# Designing an antibody against a helix-turn-helix protein

The target is a helix-turn-helix domain protein from Pelotomaculum sp. PtaB.Bin104.

Target sequence: MGKKLTVSMARKEFFNNLVSEWSLYEAIKRKRLPAVHIGRRVLLDEDSLRIWWERQQEDSVKQTESIGYGKIRRIQ

Starting antibody Fv, numbered sequentially along each chain: VH: QVQLQQSGADLVRPGASVKLSCTASGFTVTNYDIHWVKQRPEQGLEWIGRIYLKKGETKYAPKFQDKATLTADTSSNTAYLQLSSLTSEDTAVYYCGRGLAIYSWGQGTTLTVSS VL: DIVMTQSQKLMSTSVGDRVSITCKASQIIDPFLAWYQQKPGQSPKPLIYLASIRNTGVPDRFTGSGSGTDFTLTINNVQSDDLADYFCLQFYSSSYTFGAGTKLELK

Predicted complex (target, then binder):
Amino acid sequence: MGKKLTVSMARKEFFNNLVSEWSLYEAIKRKRLPAVHIGRRVLLDEDSLRIWWERQQEDSVKQTESIGYGKIRRIQ
Amino acid sequence: QVQLQQSGADLVRPGASVKLSCTASGFTVTNYDIHWVKQRPEQGLEWIGRIYLKKGETKYAPKFQDKATLTADTSSNTAYLQLSSLTSEDTAVYYCGRGLAIYSWGQGTTLTVSS
Amino acid sequence: DIVMTQSQKLMSTSVGDRVSITCKASQIIDPFLAWYQQKPGQSPKPLIYLASIRNTGVPDRFTGSGSGTDFTLTINNVQSDDLADYFCLQFYSSSYTFGAGTKLELK
Repeated sequence: MGKKLTVSMARKEFFNNLVSEWSLYEAIKRKRLPAVHIGRRVLLDEDSLRIWWERQQEDSVKQTESIGYGKIRRIQ
Repeated sequence: QVQLQQSGADLVRPGASVKLSCTASGFTVTNYDIHWVKQRPEQGLEWIGRIYLKKGETKYAPKFQDKATLTADTSSNTAYLQLSSLTSEDTAVYYCGRGLAIYSWGQGTTLTVSS
Repeated sequence: DIVMTQSQKLMSTSVGDRVSITCKASQIIDPFLAWYQQKPGQSPKPLIYLASIRNTGVPDRFTGSGSGTDFTLTINNVQSDDLADYFCLQFYSSSYTFGAGTKLELK
């Protein structure tokens, strides 16, 4: 268990704004990222965020391998 | 493909020290927690500790605080478990594991401490 | 230290049955609980993390549930291949602890 973050704090402090709040809310909705709901507040644990990110990286590697590297649409 | 390759079986004498290795492929050892887990014959799993080089963190279970030393070498992408003052109680299979929730495991190293 | 109790040391079942393996923590830990399967002579295989999320490649018949201190691994439609030891792990604290394990055998 780590420190607790709001979705806004998680985006800013954990992801340096590289992951959208929409992506985080979708992960919560899909039950891939556990969250605690206290009234209207949604709190995320730093360790849960780290696990979610580490699993996303594995999926990204698989997707890159299947697509082929270096495809560029523009030709000048 | 993610893999953890552990060193081969080892036979050592009581009172000695041993250093077991766990080499990562498909990922950089600094970016994940590397755990060590002990399993004595027909026994359960015991968590020894973890190392997380990204934050310079090492944590040990209380039982292993004076027995185990966890290190890692970024240049060889290898984590190490050193066990000191070996006794017959240290005879076990030792696993390394990767990730905060231990997502993947090495094949195990059998250590036998025998006079 | 957080104590993880698997009260059932041995369970006998038949192919096609539903089996529930329980794990109880000495304090509230949800959702920082994982489940592992171990067959004789093999490394542990990850089944479930964060109490309920299946690892990649784990069949849908394996389901993790529970909250607070009480957690359950449910195996629906048990197969002969499910003969194994099952361990829970808490990773709520910086000092991890395993349950003692539950051996599942087929009749």

All structures and binding outcomes here are computed predictions, not measurements.

## The light chain's second loop

Step 1. Is light-chain Asn55→His/Thr56→Arg predicted to be an improvement or a regression over the starting design?

Prediction: A large regression. Both original CDR-L2 residues graze target Arg55, and Thr56 also grazes target Lys62. Larger side chains may crowd this positively charged patch, but the variant has no reliable placement to inspect.

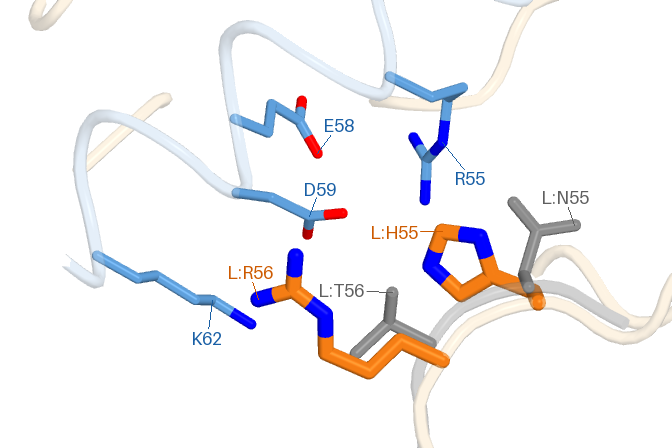
Light-chain Asn55→His/Thr56→Arg laid onto the earlier pose near target Arg55, Glu58, Asp59 and Lys62, with old side chains gray, new ones orange and target residues blue. Here and below, any dashes link polar atoms that lie close in one sampled model; the text follows the consensus of the predictions, so the two can differ.

Step 2. Does light-chain Ser52→Arg/Asn55→His at least match the starting design's predicted binding?

Prediction: No, it falls far short. Ser52 has no lasting target contact to lose, and again the model cannot place the antibody with confidence. Suspicion falls on the shared substitution, light-chain His55, though it is never tested alone.

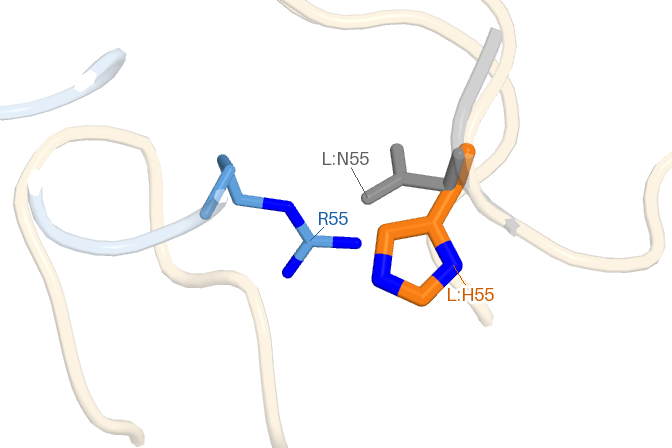
Light-chain Asn55→His laid onto the earlier pose beside target Arg55.

## CDR-H3 and the target helix

Step 3. With heavy-chain Tyr103→Phe/light-chain Thr56→Gln, is the antibody predicted to become less sticky?

Prediction: Yes, much less sticky. In CDR-H3, Tyr103 lies against target Ile51, Glu54 and Arg55 and hydrogen-bonds to Glu54. Phenylalanine keeps the ring but lacks the hydroxyl. That may matter, although no dependable pose emerges and the glutamine could also contribute.

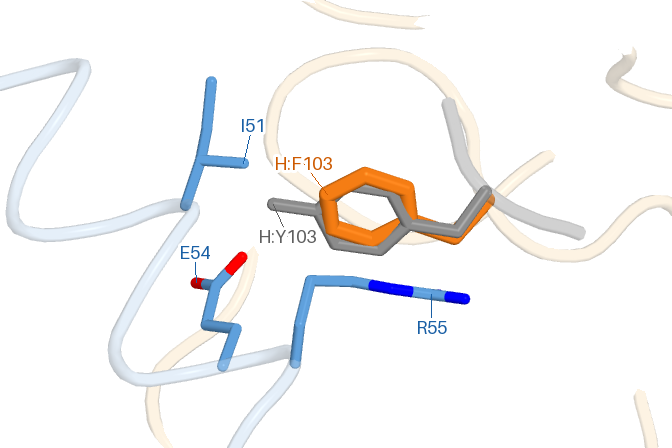
Heavy-chain Tyr103→Phe laid onto the earlier pose among target Ile51, Glu54 and Arg55.

Step 4. Might heavy-chain Leu100→Lys/light-chain Ile53→Pro be expected to bind more poorly?

Prediction: Yes, poorer binding is expected. Leu100 rests on target Asp47, Arg50 and Ile51. Lysine gains a salt bridge to Asp47 and a backbone hydrogen bond to target Glu54, but brings its positive charge close to Arg50. The proline, in CDR-L2, gives up isoleucine's contact with target Arg32. The new bonds apparently cannot cover these costs.

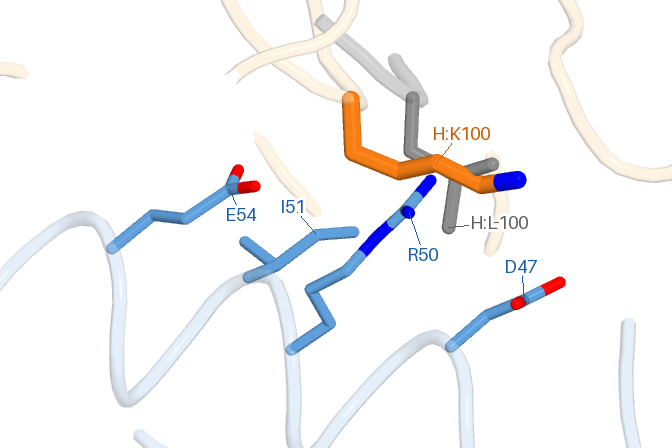
Heavy-chain Leu100→Lys with target Asp47, Arg50, Ile51 and Glu54.

## The surrounding loops

Step 5. If only gains in predicted binding count, does heavy-chain Val29→Ile/Tyr32→Leu with light-chain Ser52→Arg/Thr56→Arg qualify?

Prediction: It qualifies; binding goes up, and all four substitutions carry forward. In CDR-H1, Leu32 takes over tyrosine's contact with target Glu54. Light-chain Arg56 leans on target Lys62, which threonine only grazed. Heavy-chain position 29 and light-chain position 52 make no lasting contact before or after.

No single substitution can take the credit. Both arginines are evidently tolerated here, which strengthens the case against light-chain His55 in steps 1 and 2.

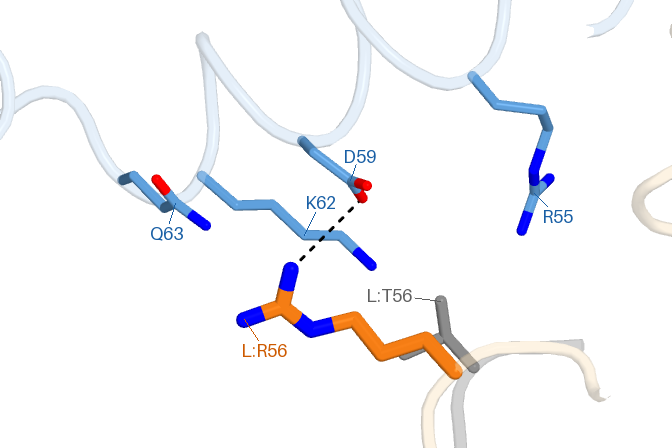
Light-chain Thr56→Arg with target Arg55, Asp59, Lys62 and Gln63.

Step 6. With heavy-chain Thr58→Ile/light-chain Phe91→Leu, is modelled binding tightened or loosened?

Prediction: Tightened, by the look of it, and both are kept. Heavy-chain position 58, in CDR-H2, stays clear of the target. In CDR-L3, Phe91 presses on target Ile51, whereas leucine only brushes it and target Met1. Meanwhile heavy-chain Ala101 meets Ile51, and the backbone of heavy-chain Leu100 hydrogen-bonds to target Glu54. Removing the ring may let CDR-H3 settle closer.

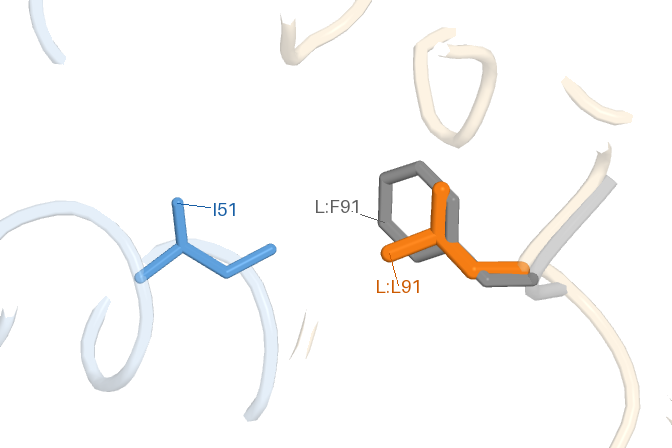
Light-chain Phe91→Leu beside target Ile51.

## Around target Ile51

Step 7. Is heavy-chain Tyr103→Val/light-chain Arg54→Leu a predicted improvement or regression over the best design so far?

Prediction: A regression. Valine reaches only target Arg55, giving up tyrosine's contact with target Ile51 and its hydrogen bond to target Glu54. The CDR-L2 leucine loses just a glancing contact with target Arg32, so the tyrosine seems the costlier loss.

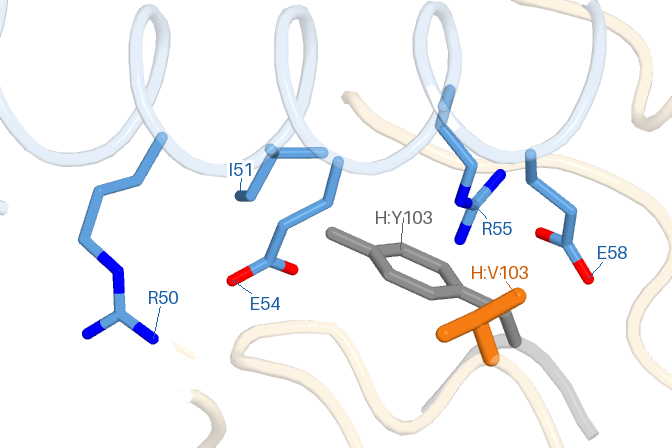
Heavy-chain Tyr103→Val with target Arg50, Ile51, Glu54, Arg55 and Glu58.

Step 8. Does heavy-chain Asp33→Glu/Tyr103→Ala at least equal the best design so far in predicted binding?

Prediction: No, it falls far short. In CDR-H1, glutamate preserves aspartate's salt bridge to target Arg50. Alanine, however, keeps none of tyrosine's contacts and probably leaves a gap over the helix. Hydrogen bonds from heavy-chain Leu100 to target Glu54 and from light-chain Asn55 to target Arg55 also disappear.

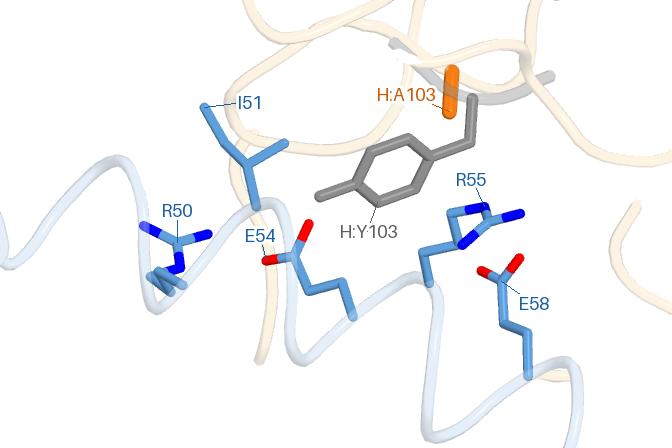
Heavy-chain Tyr103→Ala with target Arg50, Ile51, Glu54, Arg55 and Glu58.

Step 9. Does heavy-chain Leu100→His/light-chain Tyr49→Gln make the modelled antibody less sticky?

Prediction: Yes, less sticky. Histidine keeps leucine's contacts and adds a hydrogen bond to target Arg50. Tyr49, a framework residue, covers target Ile51 and Arg55, which glutamine hardly reaches. Heavy-chain Tyr103 also comes away from Arg55. Thinner cover on the helix may outweigh the added bond.

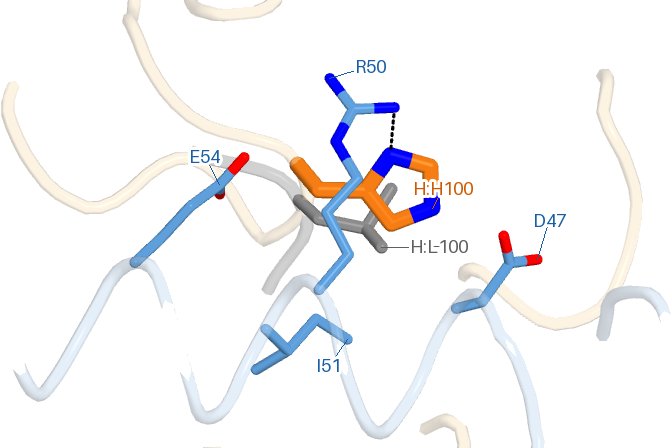
Heavy-chain Leu100→His with target Asp47, Arg50, Ile51 and Glu54.

Step 10. Might light-chain Tyr49→Ser/Tyr92→Met be expected to bind more poorly?

Prediction: Yes, far more poorly. In CDR-L3, methionine retains tyrosine's contact with target Met1, including a backbone hydrogen bond that needs no particular side chain. Serine only skims target Ile51 and Arg55. The antibody shifts, losing light-chain Asn55's hydrogen bond to Arg55 and light-chain Arg56's salt bridge to target Asp59. Together with step 9, this suggests that Tyr49's broad ring helps seat the helix.

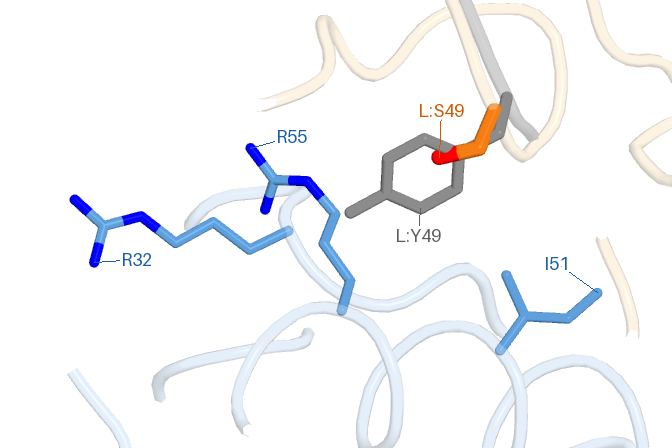
Light-chain Tyr49→Ser with target Arg32, Ile51 and Arg55.

Step 11. On a budget reserved for predicted gains, does heavy-chain Leu100→Asp/Tyr103→Phe qualify?

Prediction: It doesn't; binding drops sharply. No trustworthy pose is found. Aspartate would put a negative charge where leucine meets target Asp47 and the nonpolar Ile51, while phenylalanine again lacks the hydroxyl to bond with target Glu54. Either could be responsible.

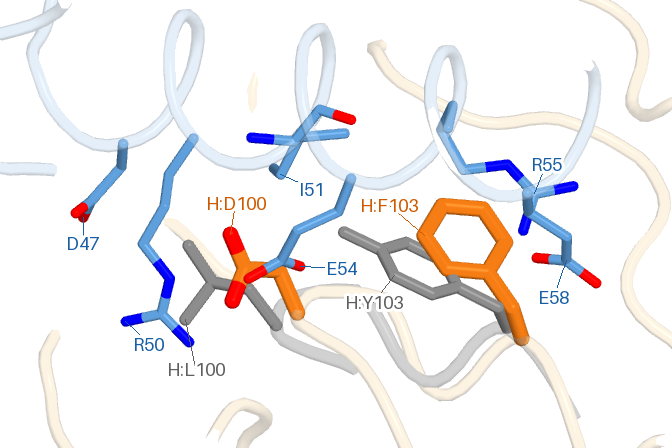
Heavy-chain Leu100→Asp/Tyr103→Phe laid onto the earlier pose with target Asp47, Arg50, Ile51, Glu54, Arg55 and Glu58.

Step 12. Does heavy-chain Leu100→Thr/light-chain Leu91→Phe tighten or loosen modelled binding?

Prediction: It appears greatly loosened. Threonine is shorter and more polar than the leucine that spans target Asp47, Arg50 and Ile51, and phenylalanine restores the bulk removed in step 6. The pose is too uncertain to explain the result, but the starting design accommodates light-chain Phe91, which points toward the threonine.

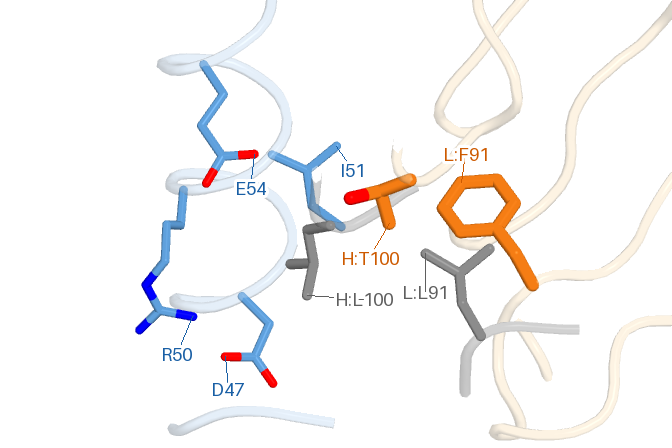
Heavy-chain Leu100→Thr/light-chain Leu91→Phe with target Asp47, Arg50, Ile51 and Glu54.

## The rim of the interface

Step 13. Is light-chain Pro31→Glu/Arg56→Lys a predicted improvement or regression over the best design so far?

Prediction: A regression. In CDR-L1, Pro31 nestles against target Pro34, whereas glutamate only grazes it and target Ser48. Arg56 forms a salt bridge with target Asp59 and rests on target Lys62, but lysine scarcely touches either. Keeping the charge does not keep the contacts, perhaps because arginine reaches farther.

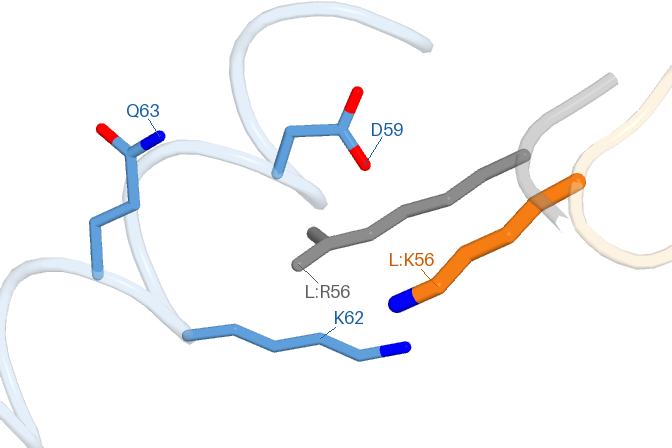
Light-chain Arg56→Lys with target Asp59, Lys62 and Gln63.

Step 14. Does light-chain Phe32→His/Leu91→Val at least match the best design so far in predicted binding?

Prediction: Yes, and surpasses it, so both are kept. In CDR-L1, Phe32 touches target Met1, Asp45 and Asp47. Histidine hydrogen-bonds to Asp45 and lies against it and target Ser48, so a polar ring plausibly suits this acidic patch. Valine, like leucine, only brushes target Met1 and Ile51.

Light-chain Leu50 now reaches target Ser48 and Trp52, and light-chain Arg52 makes a backbone hydrogen bond with target Arg32, although heavy-chain Leu100 loses its bond to target Glu54. The two substitutions' contributions cannot be separated.

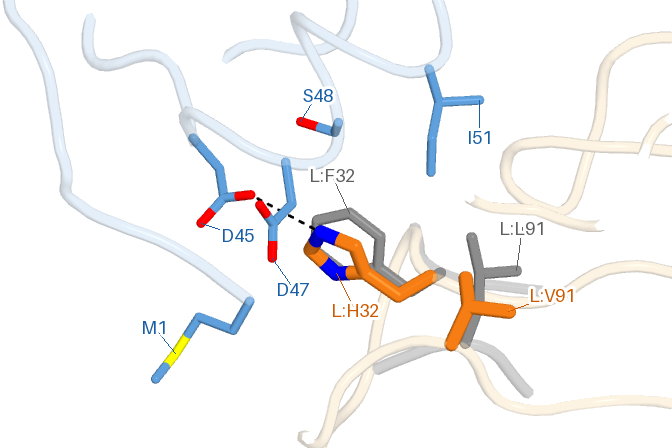
Light-chain Phe32→His/Leu91→Val with target Met1, Asp45, Asp47, Ser48 and Ile51.

Step 15. With heavy-chain Tyr52→Gln/light-chain Ser93→Tyr, is the antibody predicted to become less sticky?

Prediction: Yes, much less sticky. The new CDR-L3 tyrosine rests on target Met1, which serine only skims. In CDR-H2, however, glutamine loses Tyr52's contact with target Arg50, and heavy-chain Asp33's salt bridge to that arginine goes too. The ring may hold Arg50 in place for its acidic partner.

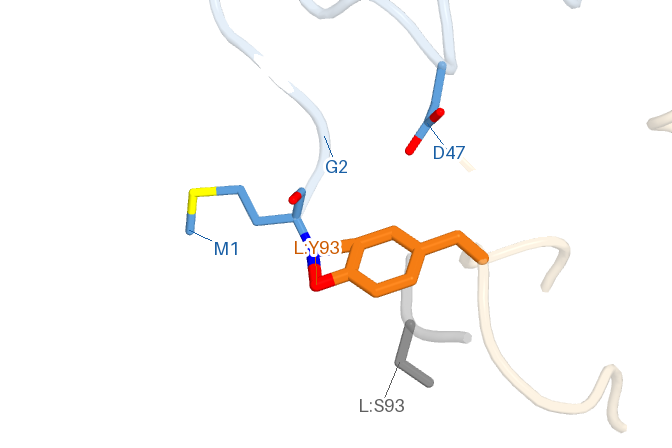
Light-chain Ser93→Tyr with target Met1, Gly2 and Asp47.

## What this target wants

The best design overall comes from step 14. It has a confidently modelled interface and is predicted to bind far better than the start. It carries heavy-chain Val29→Ile/Tyr32→Leu/Thr58→Ile and light-chain Phe32→His/Ser52→Arg/Thr56→Arg/Phe91→Val.

Final sequence: VH: QVQLQQSGADLVRPGASVKLSCTASGFTITNLDIHWVKQRPEQGLEWIGRIYLKKGEIKYAPKFQDKATLTADTSSNTAYLQLSSLTSEDTAVYYCGRGLAIYSWGQGTTLTVSS VL: DIVMTQSQKLMSTSVGDRVSITCKASQIIDPHLAWYQQKPGQSPKPLIYLARIRNRGVPDRFTGSGSGTDFTLTINNVQSDDLADYFCLQVYSSSYTFGAGTKLELK

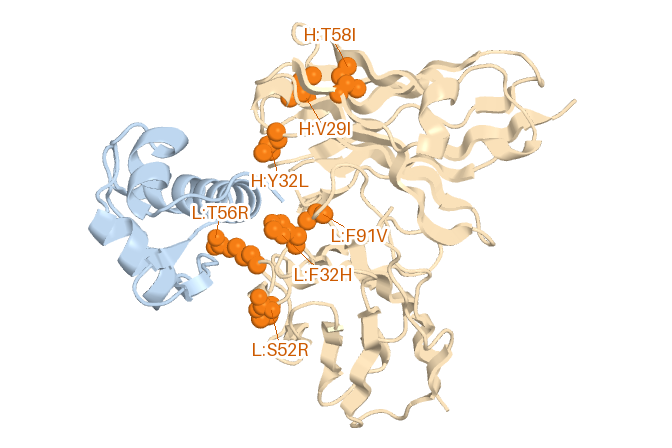
The whole final complex, with the target pale blue, the antibody pale orange and side chains that differ from the start as orange spheres.

The predictions favor broad cover over the target helix around Ile51, from leucines at heavy-chain 100 and light-chain 50 and tyrosines at heavy-chain 103 and light-chain 49. The heavy-chain tyrosine also supplies a hydrogen bond to target Glu54. Beside this core, light-chain 91 seems best filled by a smaller aliphatic side chain.

Around it, the favored design meets target Arg50 with heavy-chain Asp33 and Tyr52, and target Glu58 with heavy-chain Arg98. Light-chain His32 and Asn55 hydrogen-bond to target Asp45 and Arg55, respectively, while light-chain Pro31 and Arg56 rest on target Pro34 and Lys62.

Because substitutions always come in groups, each preference is an inference. The predictions disfavor polar or charged residues at heavy-chain 100, histidine at light-chain 55, and replacing the tyrosines at heavy-chain 52 and 103 or light-chain 49, even when the variant gains a bond elsewhere.